Side-chain swaps in a minibinder against RimI

The binder covers a patch of RimI where acidic and aromatic side chains on strands lie among helices and loops, including a proline-rich stretch. This target is the ribosomal protein S18 acetylase from Actinomycetes, and the binder is a helical minibinder of 90 residues.

Target sequence: MTFALVPFTVDRAALVAGWVRSADEADLWCSRAEHPFPAEVVAGWSTQDDVAAYLLLDAGRAVGYGEVWSDDEEDEAELARLLVAPGERGRGVGKALTRALAARAGFDDVFLRVRPDNAAALATYRAAGFADVAPELQAEWNAPQPRPYTWLRWTGTP

Starting binder: LKLILSVLEEYKGIPIFAFLIRNAKDFIEKYEKNMSPELKEKIEEEAGKVRNPATMAKVLHTVFVLLSAEHFKLTRATAQNAYKLKKKLQ

The two are predicted to dock like this:
């Protein structure tokens, strides 16, 4: 498998939106409940400053989507809204996507957040080289959030 | 989004709000047309609750939570700063 991370372009928004198979998947992916998922929502995300959206290609075929959220003031990045095409799940695409986004982030400090009951995503992120932040930081970083998350930090190693 | 922008302008001279107001104002001005009518309505409803610095801090935090829950990017640091200010002024 030959993976390449390339910039997302708005003409690919309908493709990415089509990967969402249910309202429950939309909720887990981005805290939305629409189904079918609207392409214009995906396209709108790419218009935010400090959001860099990417596609992961496998031999030229789009298999994954994800975003890097930059914070120059805090000198850190967050990986967000990672999604794997439905027919590509279970082949290590999520791990490859996660690692490629972390490598592209451009900051030493890279974090992500995930629903605590999303066991598949947690396993993927840990296998990619993310580790749980300290329990004190979990509590601190969750206090302002609308729901609890498990927060992880990039360690630079699988 | 006239009411939230008016409230942000009213409080911009208060140093403890400077960071959050700049972030909120910049975000609204750049991305208003990407917000759903429902999100705009919720933000304007919250703006109507501001009475004093304590309620301003609560409203700012709620606005950032609404943006985060409705698919807009909100950095960890921005959410943290809004929450800390809300708690400080309770």
């Amino acid at each position: 498998m030959t993976f390449a991370l390339v910039p997302f372009t708005v003409d690919r928004a309908a493709l990415v939106a089509g990967w969402v198979r249910s309202a429950d998947e939309a909720d887990l992916w981005c805290s939305r409940a629409e189904h079918p998922f609207p392409a214009e929502v995906v396209a709108g995300w790419s218009t935010q400053d400090d959001v860099a959206a990417y596609l992961l290609l496998d031999a030229g075929r789009a298999v994954g989507y994800g975003e890097v959220w930059s914070d120059d003031e805090e000198d850190e990045a967050e990986l967000a809204r990672l999604l794997v095409a439905p027919g590509e799940r279970g082949r290590g695409v999520g791990k490859a996507l996660t690692r490629a986004l972390a490598a592209r982030a451009g900051f030493d400090d890279v974090f992500l957040r995930v629903r605590p009951d999303n066991a598949a995503a947690l396993a993927t992120y840990r296998a990619a080289g993310f580790a749980d932040v300290a329990p004190e930081l979990q509590a601190e970083w969750n206090a302002p959030q609308p729901r609890p998350y498990t927060w992880l930090r990039w360690t630079g190693t699988p | 989004l006239k009411l939230i922008l008016s409230v942000l302008e009213e409080y911009k001279g208060i140093p403890i709000f400077a960071f959050l107001i700049r972030n909120a104002k910049d975000f609204i001005e750049k991305y208003e047309k990407n917000m759903s009518p429902e999100l705009k309505e919720k933000i304007e409803e919250e703006a109507g609750k501001v009475r004093n610095p304590a309620t301003m801090a609560k409203v700012l935090h709620t606005v950032f939570v609404l943006l985060s829950a409705e698919h807009f990017k909100l950095t960890r640091a921005t959410a943290q700063n809004a929450y800390k200010l809300k708690k400080k002024l309770q």

All structures and outcomes here are computed predictions, untested by experiment. Each variant is ranked against the baseline, meaning the best design so far.

What does F27I do in the binder's second helix? It brings a predicted loss. Phe27 rests against the target's Gln48, and with the smaller, branched isoleucine the binder has no reliable placement. The ring may help seat this version of the binder.

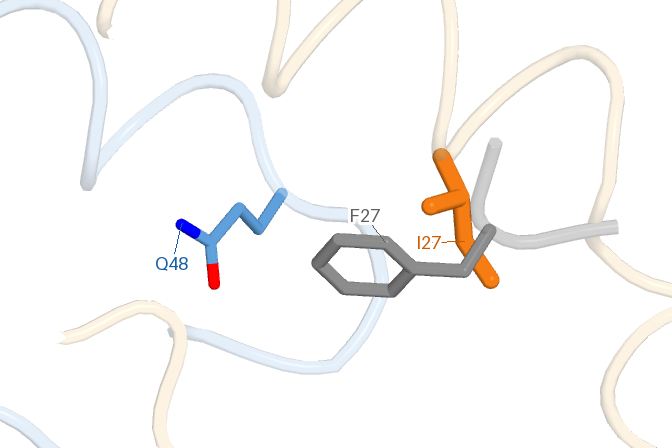
F27I beside the target's Gln48, with the old side chain in gray, the new one in orange and the target residue in blue. Here and below, any dashes link polar atoms that lie close in one sampled model; some don't hold up in repeat predictions, and the text doesn't count them.

How do K30L and K84R fare together? The pair is a predicted loss. In the baseline, Lys30 in helix 2 forms a salt bridge with the target's Asp49, as Lys84 in helix 5 does with its Glu140. Leucine removes a charge while arginine keeps one, but the variant's pose is uncertain and neither swap can take the blame alone.

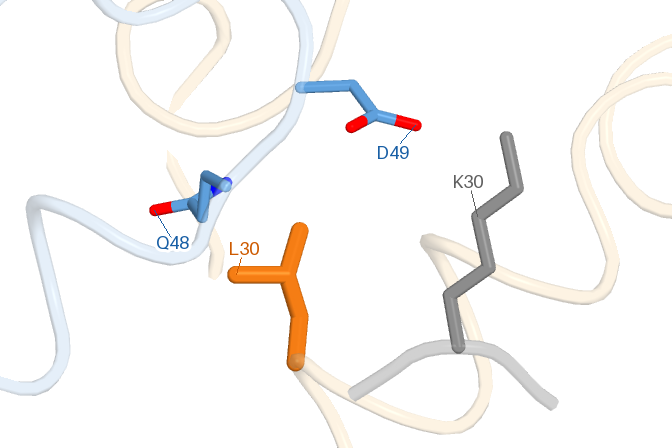
K30L near the target's Gln48 and Asp49, with the variant laid onto the earlier pose.

Does the loop swap N34Y matter? The prediction is essentially unchanged, so the baseline stays. Asn34 grazes the target's Gly44, whereas tyrosine settles against it, and the binder's His71 picks up contacts with target Cys30 and Ser31. Extra contacts need not make a better design.

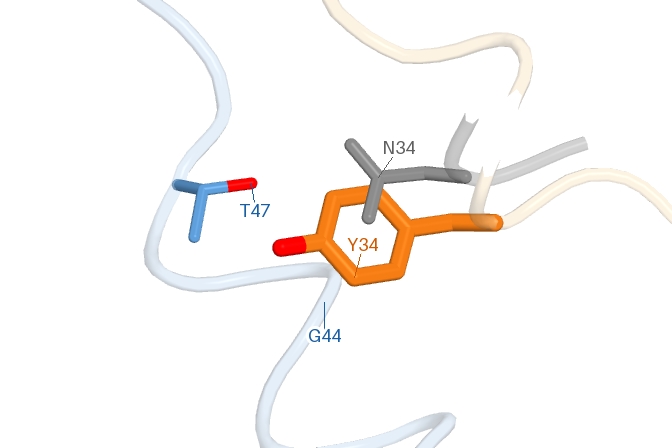
N34Y with the target's Gly44 and Thr47.

What follows from combining V65F and R76M? A large predicted loss follows. Val65 in helix 4 lies against the target's Pro146, while Arg76 in helix 5 pairs with its Glu76 and leans on its Trp141 and Trp151. The variant cannot be placed with confidence, which could reflect added bulk, lost charge or both.

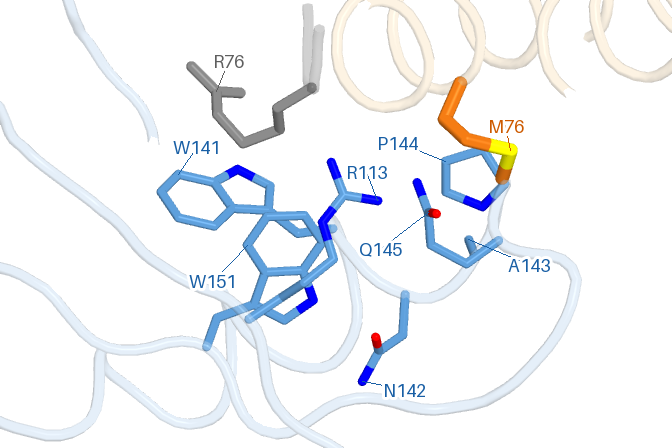
R76M laid onto the earlier pose, among target residues including Arg113, Trp141, Pro144 and Trp151.

What about A69V in helix 4? This swap gives a predicted loss. Ala69 only brushes the target's Ser31, and the valine variant has no dependable pose. Valine's poorer fit to helices may contribute, but the contacts do not settle the cause.

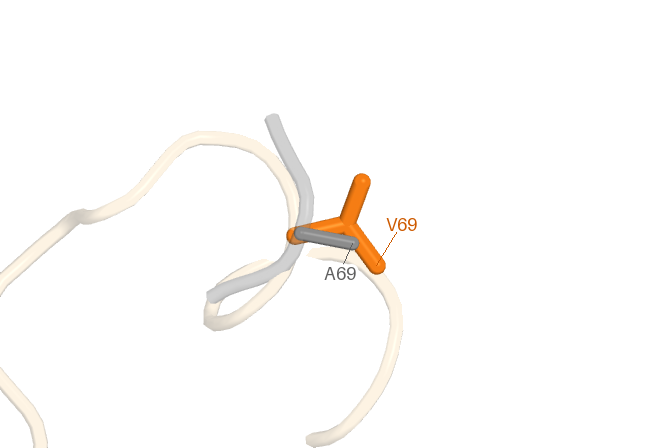
A69V, with no target residue close enough to be drawn.

How does K84T compare? It ranks as a predicted loss. Threonine is short and neutral, so it cannot reproduce the salt bridge from Lys84 to the target's Glu140. That may be the cost, though the new pose is too uncertain to tell.

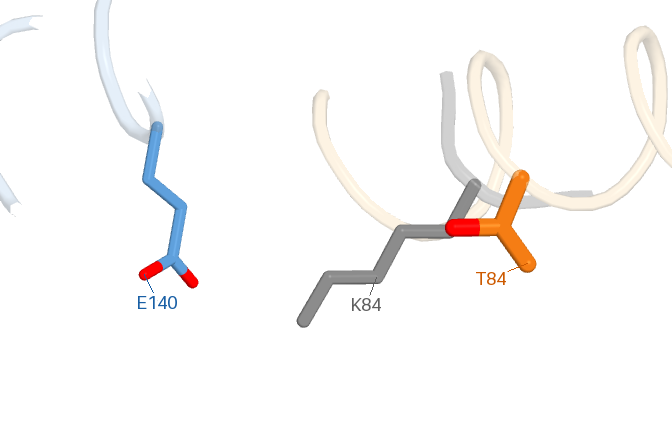
K84T beside the target's Glu140.

What happens with K30H? The result is a predicted loss, with the binder's position unresolved. Histidine is mostly uncharged at neutral pH and, like leucine earlier, is a poor substitute for lysine opposite the target's Asp49. Both variants are consistent with a preference for positive charge here.

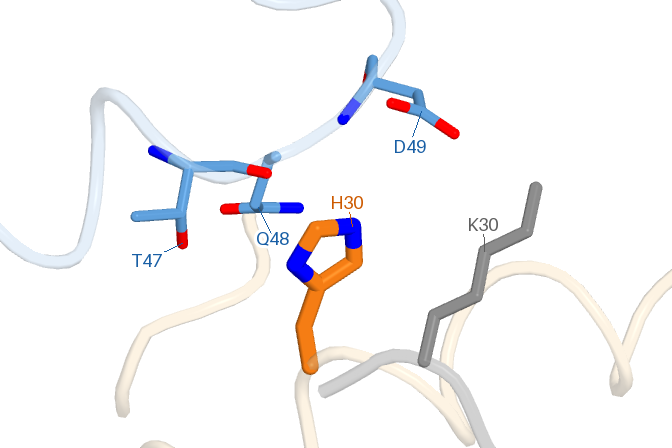
K30H laid onto the earlier pose, near the target's Thr47, Gln48 and Asp49.

Where does A79K in helix 5 rank? It falls below the baseline, a predicted loss. Ala79 sits against the target's Pro144, where a long, charged side chain may be hard to accommodate. No trustworthy pose is available to confirm this.

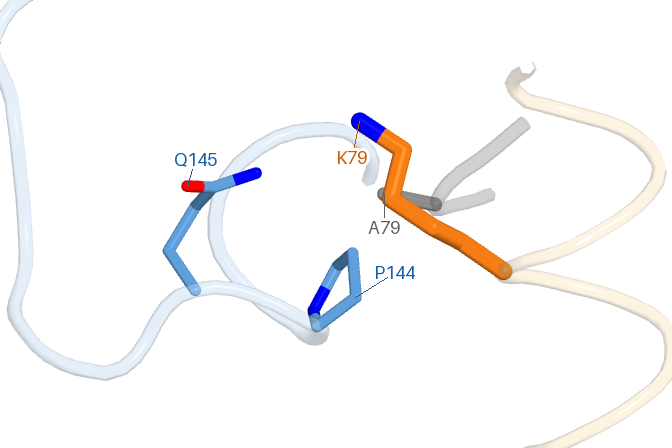
A79K with the target's Pro144 and Gln145.

What comes of H71G, in the loop after helix 4? It yields a predicted gain and becomes the baseline. His71 lies against the target's Trp45 and hydrogen-bonds through its backbone to target Arg81. Glycine only skims these residues, and the binder's Lys73 loses its salt bridge with target Asp50. The contacts do not explain the gain, though glycine's backbone freedom may let the loop sit more comfortably.

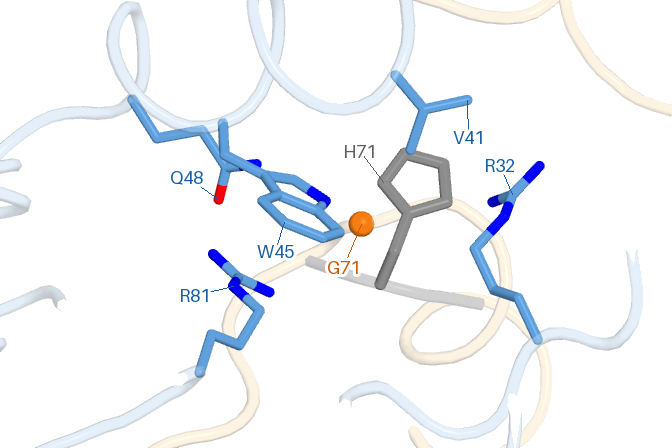
H71G among the target's Arg32, Val41, Trp45, Gln48 and Arg81.

How does the neighbouring swap E70Y fare? It is a predicted gain and is carried forward with H71G. In the Gly71 baseline, Glu70 at the end of helix 4 makes only glancing contact with the target's Arg32, whereas Tyr70 forms a backbone hydrogen bond to it. Since that bond does not use the ring, tyrosine may help indirectly by positioning the main chain.

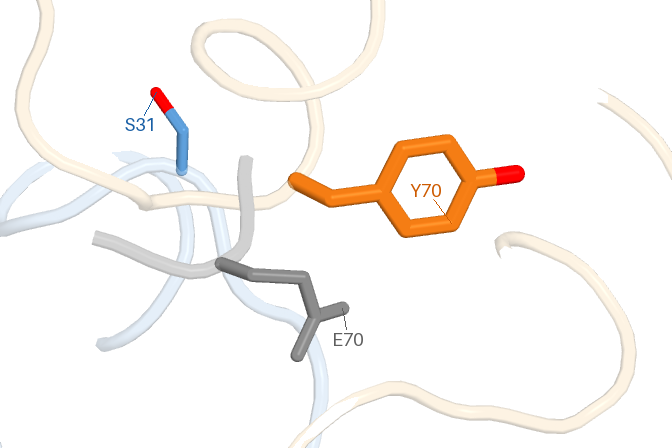
E70Y near the target's Ser31, with the old binder laid onto the new pose.

What is the effect of N23K in helix 2? A loss is predicted. Asn23 has no lasting target contact, while Lys23 and the binder's Arg22 both gain salt bridges with the target's Glu73. Other contacts appear too, but the binder's Arg76 loses the bridge it makes in this baseline with target Glu74, possibly an unfavorable trade.

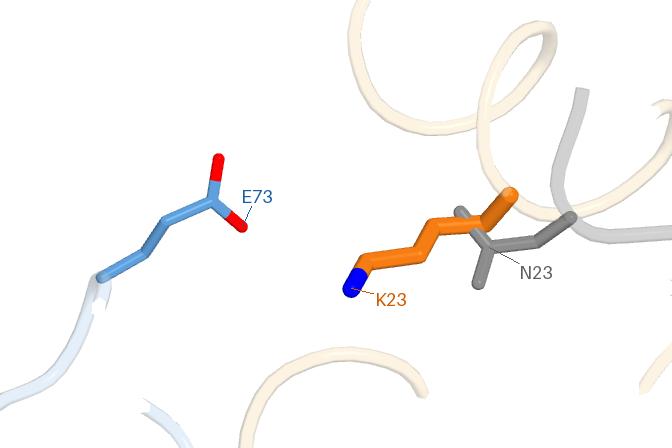
N23K beside the target's Glu73.

Does Y83W in helix 5 change the ranking? It does, giving a predicted loss. Either ring lies against the target's Ala143 and Pro144, and the variant adds contacts elsewhere, with target Asp49 and Trp45. The contacts leave this result unexplained.

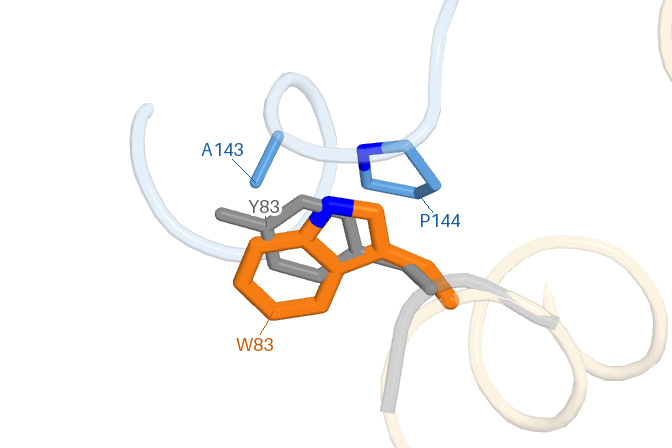
Y83W with the target's Ala143 and Pro144.

What does R76P do? It produces a large predicted loss, and no credible pose. Proline gives up arginine's salt bridges with the target's Glu74 and Glu76, along with its reach toward Trp141 and Trp151 there. It also constrains the backbone, which may disturb helix 5.

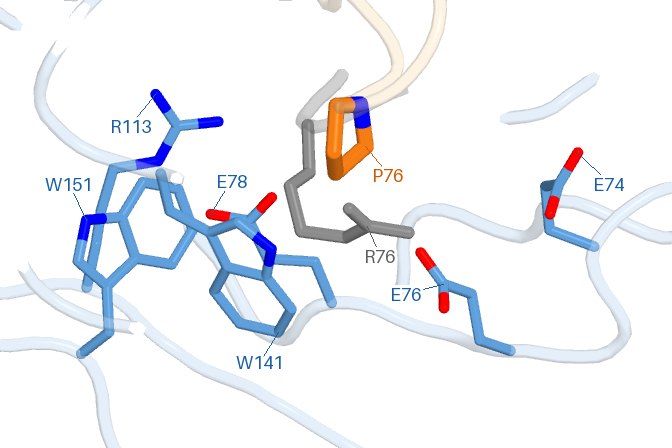
R76P among target residues including Glu74, Glu76, Trp141 and Trp151.

And L74M together with R76V? Here too the predicted loss is large. The binder's loop residue Leu74 makes a backbone hydrogen bond to the target's Arg113, but the variant's contacts cannot be read reliably. The swaps are not separated, although every variant lacking Arg76 fares badly, which suggests that its length and charge matter.

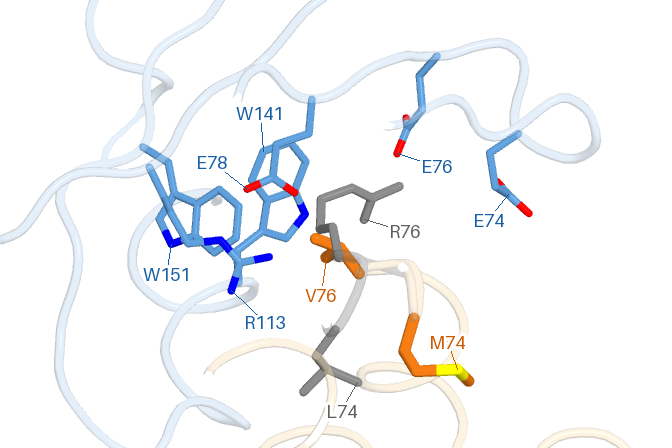
R76V and L74M near target residues including Glu74, Glu76, Arg113 and Trp141.

How much does F19I in helix 2 matter? The predicted ranking holds about level, and the swap is not kept. By now Phe19 scarcely reaches the target's Glu73, and isoleucine has no persistent contact, so there seems to be little to lose.

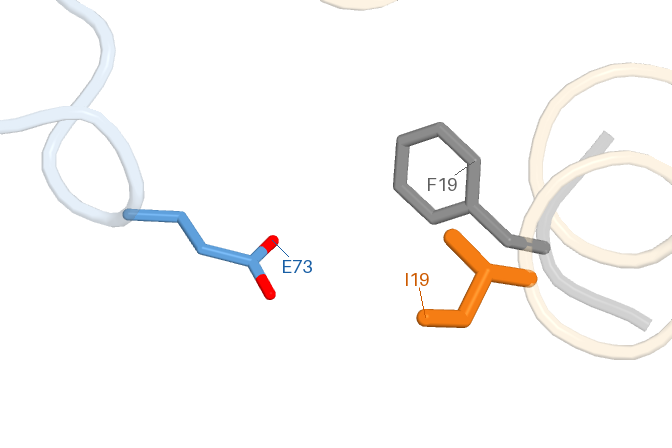
F19I near the target's Glu73.

What results from H61I in helix 4? The variant shows a large predicted loss. His61 rests on the target's Pro144, whereas isoleucine finds no steady partner, and the binder's Arg76 loses its bridge with target Glu74. The histidine ring may help hold the wider interface in register.

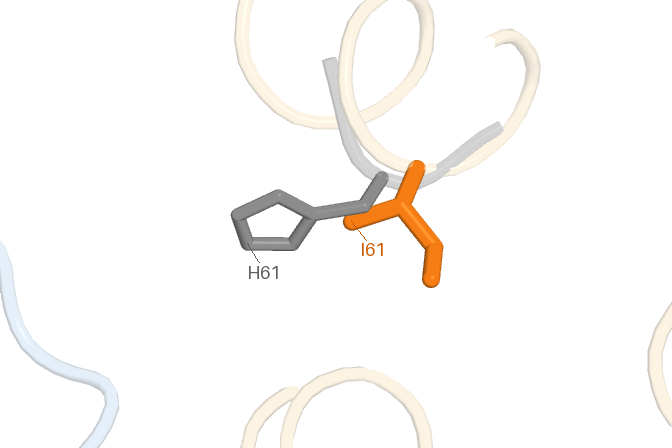
H61I, with the old binder laid onto the new pose and no target residue close enough to be drawn.

How do F27I and L74V fare together? They give a large predicted gain, and both are kept. Ile27 gives up the contact with the target's Gln48, while Val74 retains the backbone bond to its Arg113. Elsewhere, the binder's Asn34 gains a backbone hydrogen bond to target Arg32, and the binder's Arg76 meets target Phe111, suggesting a shift in seating. F27I alone is a predicted loss in the starting design, but the baseline has since changed and L74V is never tried alone, so neither swap earns sole credit.

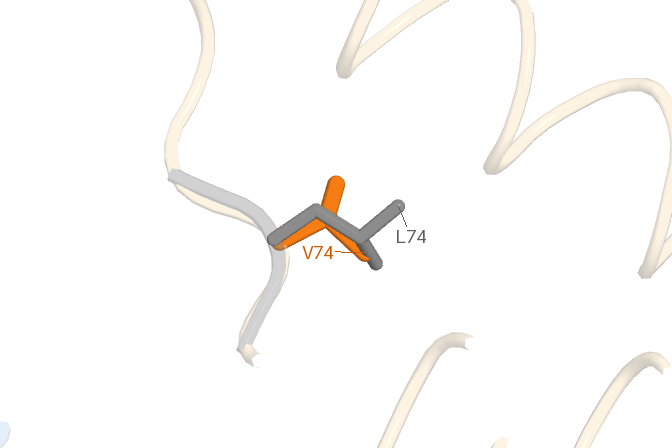
L74V, with no target residue near enough to be drawn.

This variant is the overall best, carrying F27I, E70Y, H71G and L74V. It is a large predicted gain over the start, and its interface is modelled with confidence.

Final binder: LKLILSVLEEYKGIPIFAFLIRNAKDIIEKYEKNMSPELKEKIEEEAGKVRNPATMAKVLHTVFVLLSAYGFKVTRATAQNAYKLKKKLQ

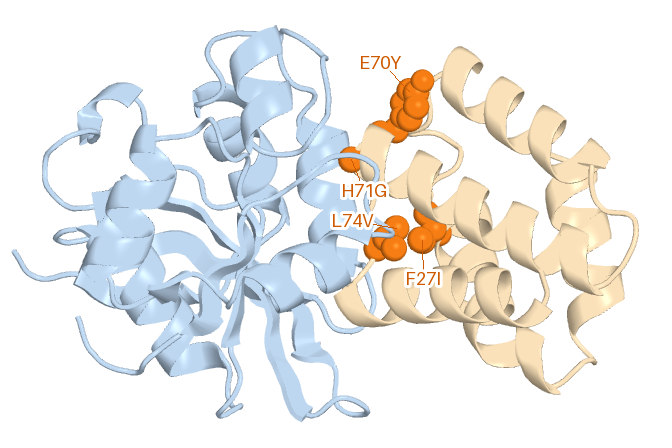
The whole final complex, with the target in pale blue, the binder in pale orange and the side chains that differ from the start as orange spheres.

The predictions favor a long, positive side chain at binder position 76, where arginine pairs with the target's Glu74 and Glu76 and lies against its Phe111, Trp141 and Trp151. Around the target's Pro144, they favor the binder's His61, a small Ala79 and Tyr83, with the compact Val65 and Ala69 against target Pro146. Lysine is preferred at binder position 30, opposite target Asp49, and over threonine at 84, although the final model lacks that residue's salt bridge.

At the end of helix 4 and in the following loop, the favored set is Tyr70, Gly71 and Val74, the valine supported only in company with Ile27. The glycine and valine reach the target's Arg81 and Arg113 through their backbones, so loop shape appears to count for more than side-chain bulk. The predictions argue most strongly against replacing the binder's Arg76 or His61, and also against enlarging positions 69, 79 and 83 or adding a lysine at 23.